# Side-chain choices in a minibinder against a pRiA4b Orf3-like protein

The target is a plasmid pRiA4b Orf3-like domain-containing protein from Gammaproteobacteria.

Target sequence: MPSRNIYQIKISLSNSKPPIWRRLLVWGDMSLPKLHLAIQIAMGWCNGHLHQFIKNDRFYGVIDDEFPDPFGDTEDETQFKLCDLIKKEKDVVLYEYDFGDSWMHKITLEKVLKPDPALTYPLCIKGKKACPPEDSGGIWGYYNMLNVIADETNEDYEEYAEWLGDAFDPEYFSVSEVNEELQNSFTKSCVVN

Starting binder, 63 residues: NRIKEEFKDTVSALIAEVKDDHPDAADDAFILIREIMAARDKDLPFGMDNALGILDEIIEKLQ

The target site spans strands, loops and helices. The strands place nonpolar I54, F59, L94 and M104 alongside charged E96 and K106, the loops supply polar S14, N15, D57 and D101, and a helix presents I139, W140 and N144. The binder meets this surface mainly with its second and third helices.

All structures, and all judgments of stronger, weaker or unchanged binding, are computed rather than measured. Mutations are always in the binder, and each mutant is compared with the baseline, the best design so far.

1. The K19L/E35Q mutant may well bind less tightly than the baseline, by prediction. Leucine cannot keep the salt bridge from helix 1 to target D57, and binder D24 also loses its bridge to target K106. In helix 2, Q35 retains the hydrogen bond to target N15 and adds one to the backbone of S14. The lost charge pairs may outweigh the gains, which include a bridge from binder E57 to target K17.

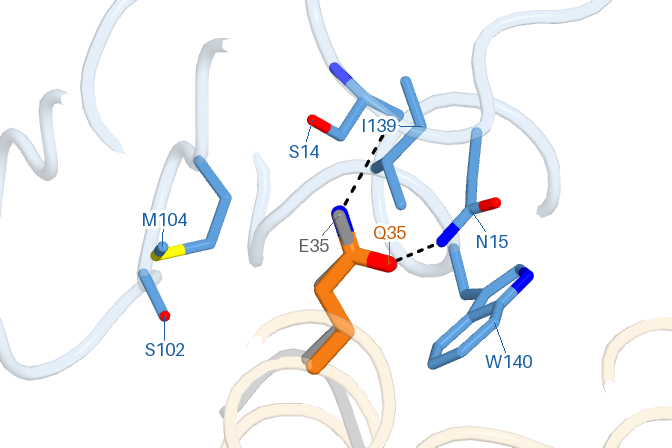
E35Q near target S14, N15 and W140, with the old side chain gray, the new one orange and target residues blue. Dashes in these pictures mark polar contacts in a single prediction; only those that persist from model to model count as bonds in the text.

2. Adding I31T/E35A is expected to make binding much weaker. In helix 2, I31 lies against target S14, L94, M104 and K106, while E35 hydrogen-bonds to target N15. The mutant cannot be placed reliably on the target, plausibly because threonine offers less nonpolar surface and alanine removes the bonding group.

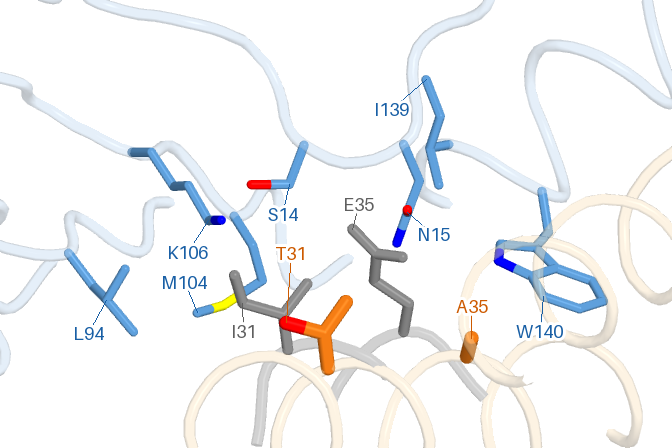
I31T/E35A overlaid on the baseline pose, near target N15, L94 and M104.

3. Next is M37Q/I54V, predicted to be tighter than the baseline. Position 37 in helix 2 has no lasting target contact with either side chain, and position 54 in helix 3 only grazes target N15 before and after. The contacts do not explain the gain. Both mutations are carried forward.

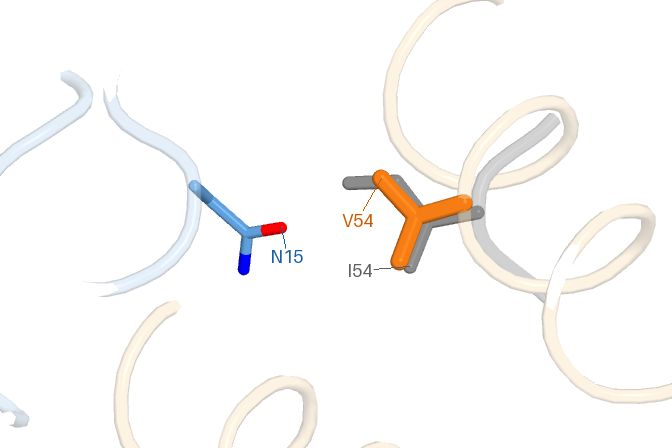
Binder I54V beside target N15.

4. In the R34Q/E57K mutant, the modelled hold on the target is far weaker. Baseline R34, in helix 2, pairs with target E96 and leans on M104, while E57, in helix 3, pairs with target K17. Neutralizing one charge and reversing the other could explain why no dependable binding arrangement emerges.

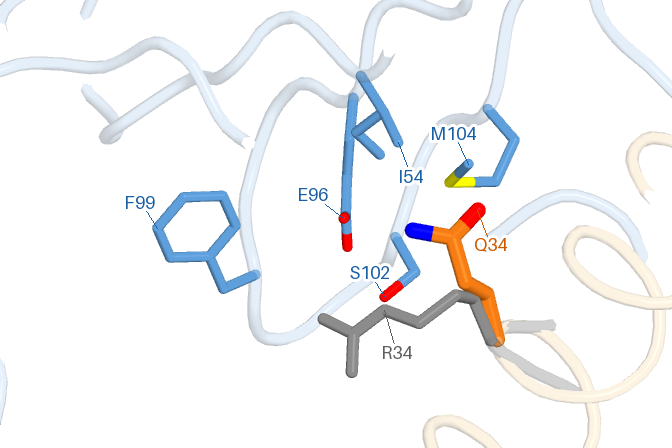
R34Q overlaid on the baseline pose, near target E96 and M104.

5. The prediction for D28Y/F46V is that it may well bind much less tightly. Tyrosine lacks the charge that links D28 in helix 2 to target K106, and valine lacks the ring that F46 in helix 3 rests against target W140. The mutant's placement is uncertain, and either loss could be responsible.

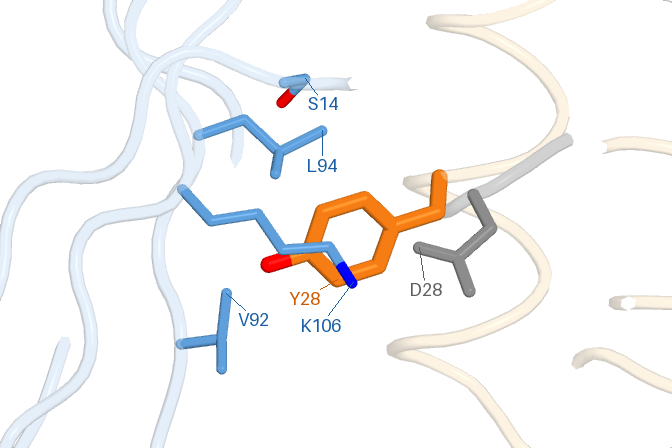
D28Y overlaid on the baseline pose, near target V92, L94 and K106.

6. Introducing I31F/P45W should, by computation, weaken binding greatly. Phenylalanine may crowd the spot I31 occupies beside target L94 and M104, and tryptophan replaces a compact helix 3 proline that touches target N144. With no trustworthy complex to inspect, excess bulk is only an inference.

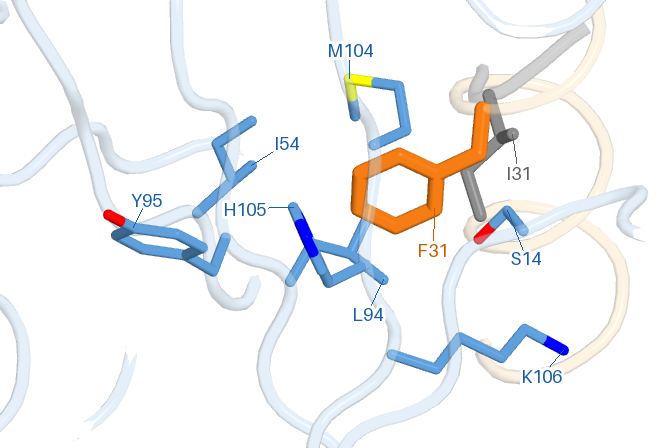
I31F overlaid on the baseline pose, near target L94, M104 and K106.

7. Consider R34Y/K42R, predicted to be far looser than the baseline. The binder finds no convincing position on the target. Arginine preserves the charge that K42 in helix 3 presents to target D101, whereas tyrosine cannot reproduce the R34 salt bridge to target E96. R34Y is thus the likelier cause, though it is not tested alone.

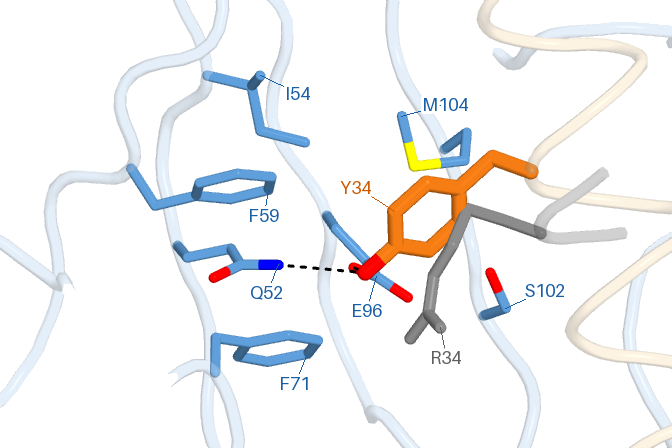
R34Y near target F71, E96 and M104.

8. With E35L/E57W, the binder's computed grip is much weaker. Leucine cannot make the E35 hydrogen bond to target N15, and tryptophan cannot make the E57 salt bridge to target K17. No reliable complex results, suggesting that hydrophobic side chains suit this polar loop poorly.

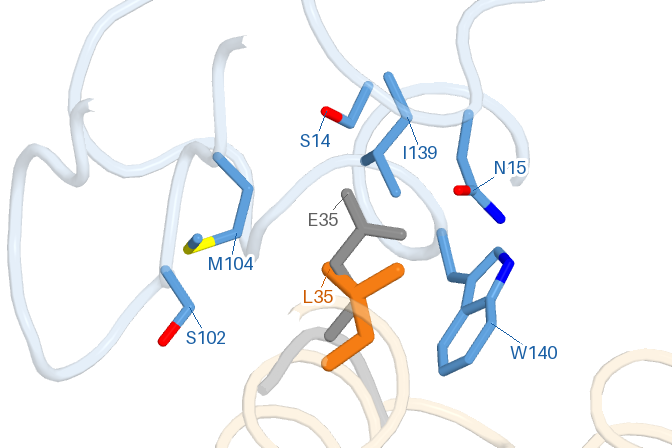
E35L near target N15, M104 and I139.

9. The R34Q/L44F mutant is predicted to bind far less tightly than the baseline. The charge facing target E96 is again removed, a ring replaces the helix 3 leucine beside target G137, and the binding geometry is left unresolved. Repeated losses with different companion mutations point toward a need for R34.

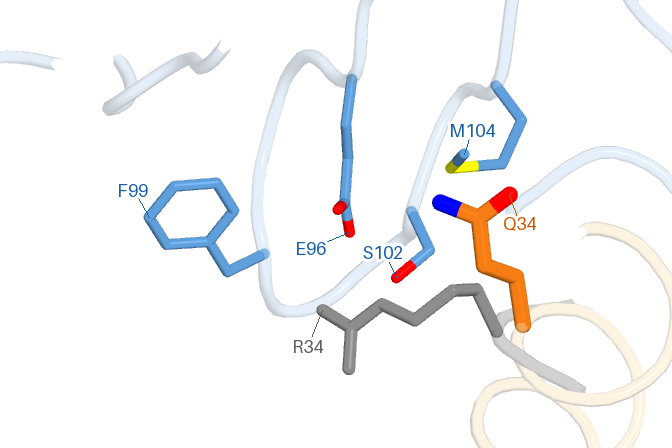
R34Q overlaid on the baseline pose, near target E96, F99 and M104.

10. Adding E6N/E35Q is expected to make little difference to binding. Position 6 in helix 1 makes no steady contact either way. Q35 keeps the hydrogen bond to target N15, adds one to the S14 backbone, and shifts its packing toward W140. A neutral amide therefore seems acceptable here, which casts suspicion on K19L in the first mutant. The baseline is retained.

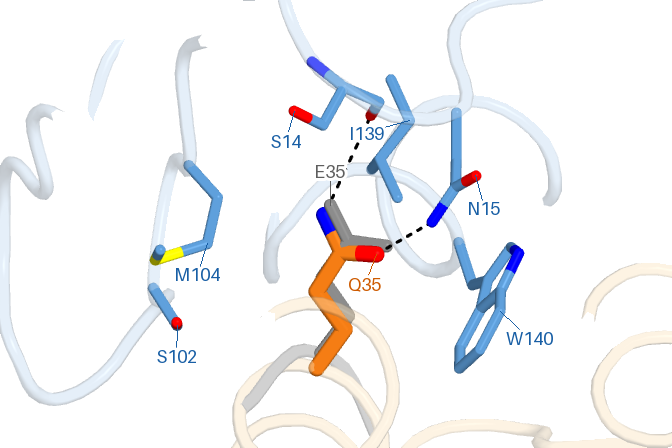
E35Q near target S14, N15 and W140.

11. Now take D27V/N50S, probably looser than the baseline according to the prediction. Position 27 in helix 2 still meets target L94, and position 50 in helix 3 still meets target W140. Binder F30 and V54 even gain contact with target L94 and N15, respectively, so the contacts leave the decline unexplained.

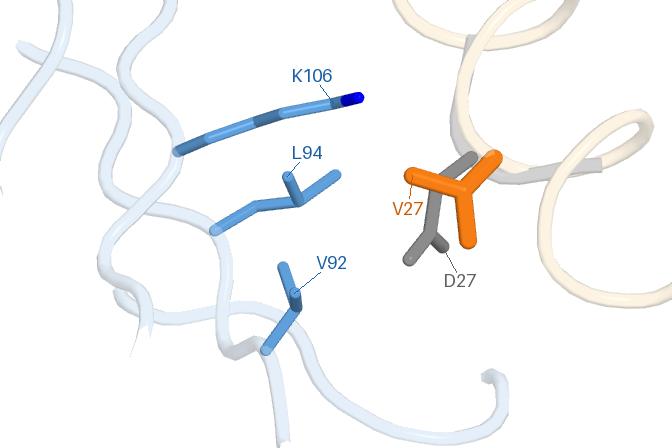
D27V near target V92, L94 and K106.

12. In the K42Y/L44V mutant, the predicted hold is about unchanged. Y42 trades the salt bridge with target D101 for a hydrogen bond, and V44 touches target W140 where leucine touched G137. Binder P45 and F46 lose their contacts with target N144 and W140. These exchanges may roughly cancel, and neither mutation is kept.

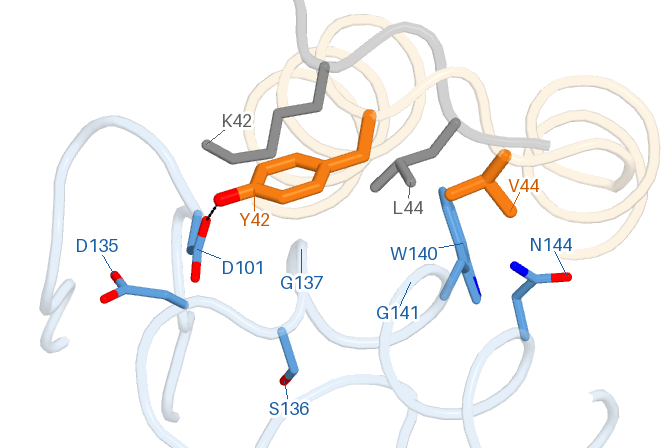
K42Y/L44V near target D101, G137 and W140.

13. The P45A/N50G mutant may well bind more tightly, as modelled. Yet both positions lose contact: A45 leaves target N144, and G50 only brushes target W140. Elsewhere, binder A38 reaches target S102, binder D43 reaches target G141, and binder K42 swaps its bridge to target D101 for a hydrogen bond to Y160. Binder L44 and F46 disengage. The smaller residues perhaps let helix 3 settle differently, and both join the baseline.

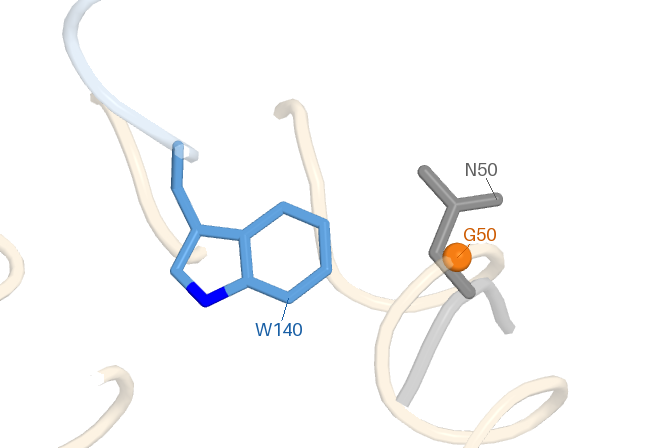
N50G beside target W140.

14. Adding G47A is expected to make binding much tighter. Glycine at this helix 3 position scarcely reaches target W140, whereas the alanine methyl group sits against it. Binder F46 regains contact with that tryptophan, and binder E35 now hydrogen-bonds to it, although the bond to target Y160 and some packing at target N15 disappear. The gain belongs to this single mutation, probably through a closer fit around W140 and alanine's preference for helices. It is carried forward.

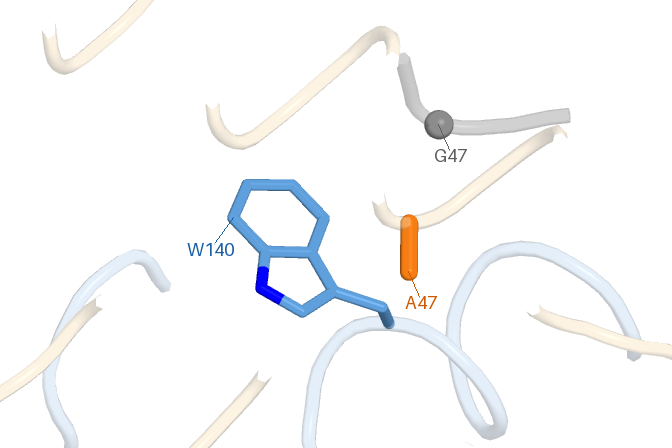
G47A beside target W140.

15. Next is I31L, predicted to be far looser than the baseline. Leucine touches the same target residues as isoleucine: S14, L94, M104 and K106. Its neighbors shift, however: binder D27 loses target L94 as binder F30 gains it, and binder E35 leaves target W140 for S14 and M104. Since the two side chains are isomers, the position of the branch seems to matter for how helix 2 sits.

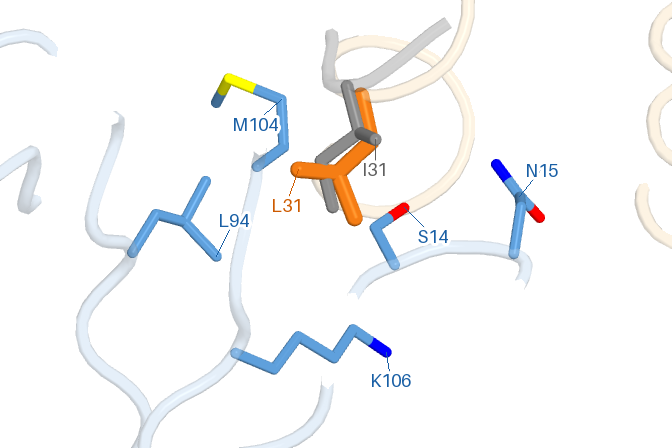
I31L near target S14, L94, M104 and K106.

16. In the D27K/I31F mutant, the modelled hold is much weaker. Both original residues lie against target L94, and their replacement leaves no credible bound arrangement. Lysine may be repelled by nearby target K106, while phenylalanine again puts a ring where even leucine is poorly tolerated.

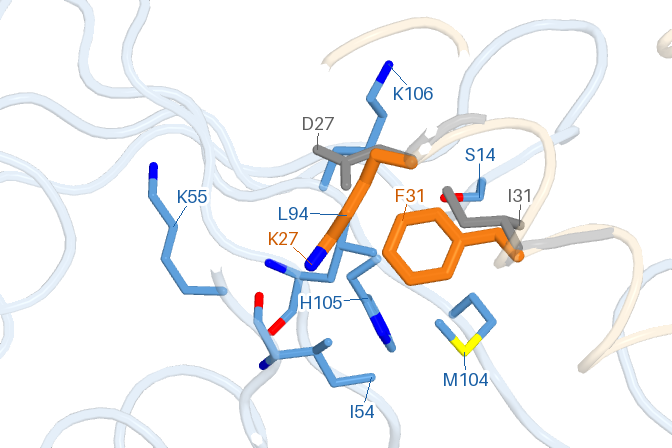
D27K/I31F overlaid on the baseline pose, near target L94, M104 and K106.

17. The I31Y/R34W mutant is computed to bind far less tightly. Large aromatics replace both I31, beside target L94, and R34, which lies along target F71 and M104 while pairing with E96. The binder has no well-defined placement, consistent with crowding and the loss of a charge pair.

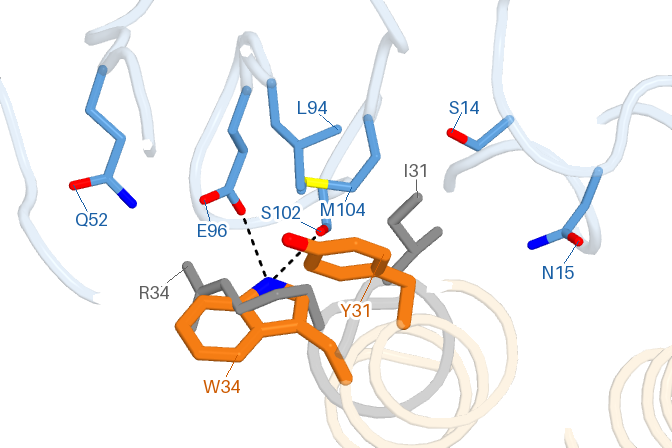
I31Y/R34W near target L94, E96 and M104.

18. Introducing L32Y/E35D should make predicted binding much weaker. In helix 2, L32 only skims target N15 and W140, while E35 hydrogen-bonds to both. Aspartate keeps the charge but may fall short of these partners, and tyrosine may crowd them. The mutant's structure on the target is too uncertain to separate these explanations.

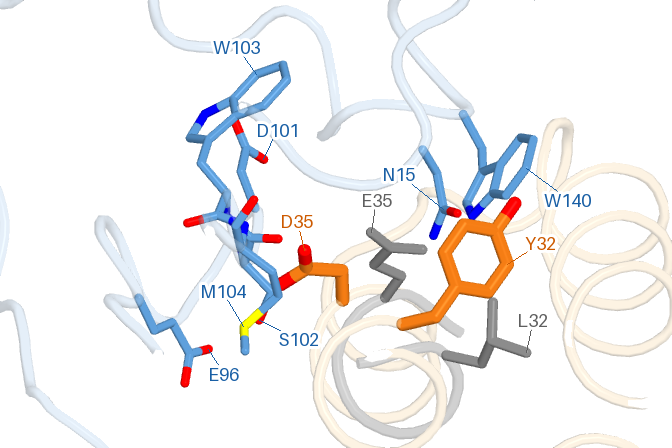
L32Y/E35D overlaid on the baseline pose, near target N15, M104 and W140.

The best design overall is mutant 14, which carries M37Q/P45A/G47A/N50G/I54V. Its interface is modelled with confidence, and it is predicted to bind far better than the starting binder.

Final sequence: NRIKEEFKDTVSALIAEVKDDHPDAADDAFILIREIQAARDKDLAFAMDGALGVLDEIIEKLQ

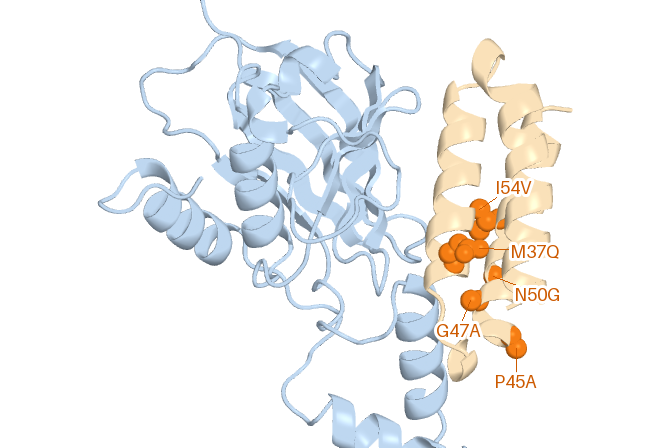
The whole final complex, with the target pale blue, the binder pale orange and side chains that differ from the start as orange spheres.

The predictions favor a binder whose second helix closely matches the target's strands and neighboring loop. Position 31 wants isoleucine against target L94 and M104, the clearest preference on this helix because a single mutation tests it. Paired mutations suggest arginine at 34 for target E96, and a long hydrogen-bonding side chain at 35, glutamate or possibly glutamine, for target N15. Around these, binder F30 covers target I54 and F59, and binder K19 and D28 pair with target D57 and K106, though their individual contributions are untested.

On the third helix, the predictions favor small residues near target W140, above all alanine at 47, in a design that also has A45 and G50 and keeps the ring of F46 against the target helix. They disfavor reshaping or enlarging position 31, and combinations that remove the charge at 34 or make position 35 shorter or nonpolar.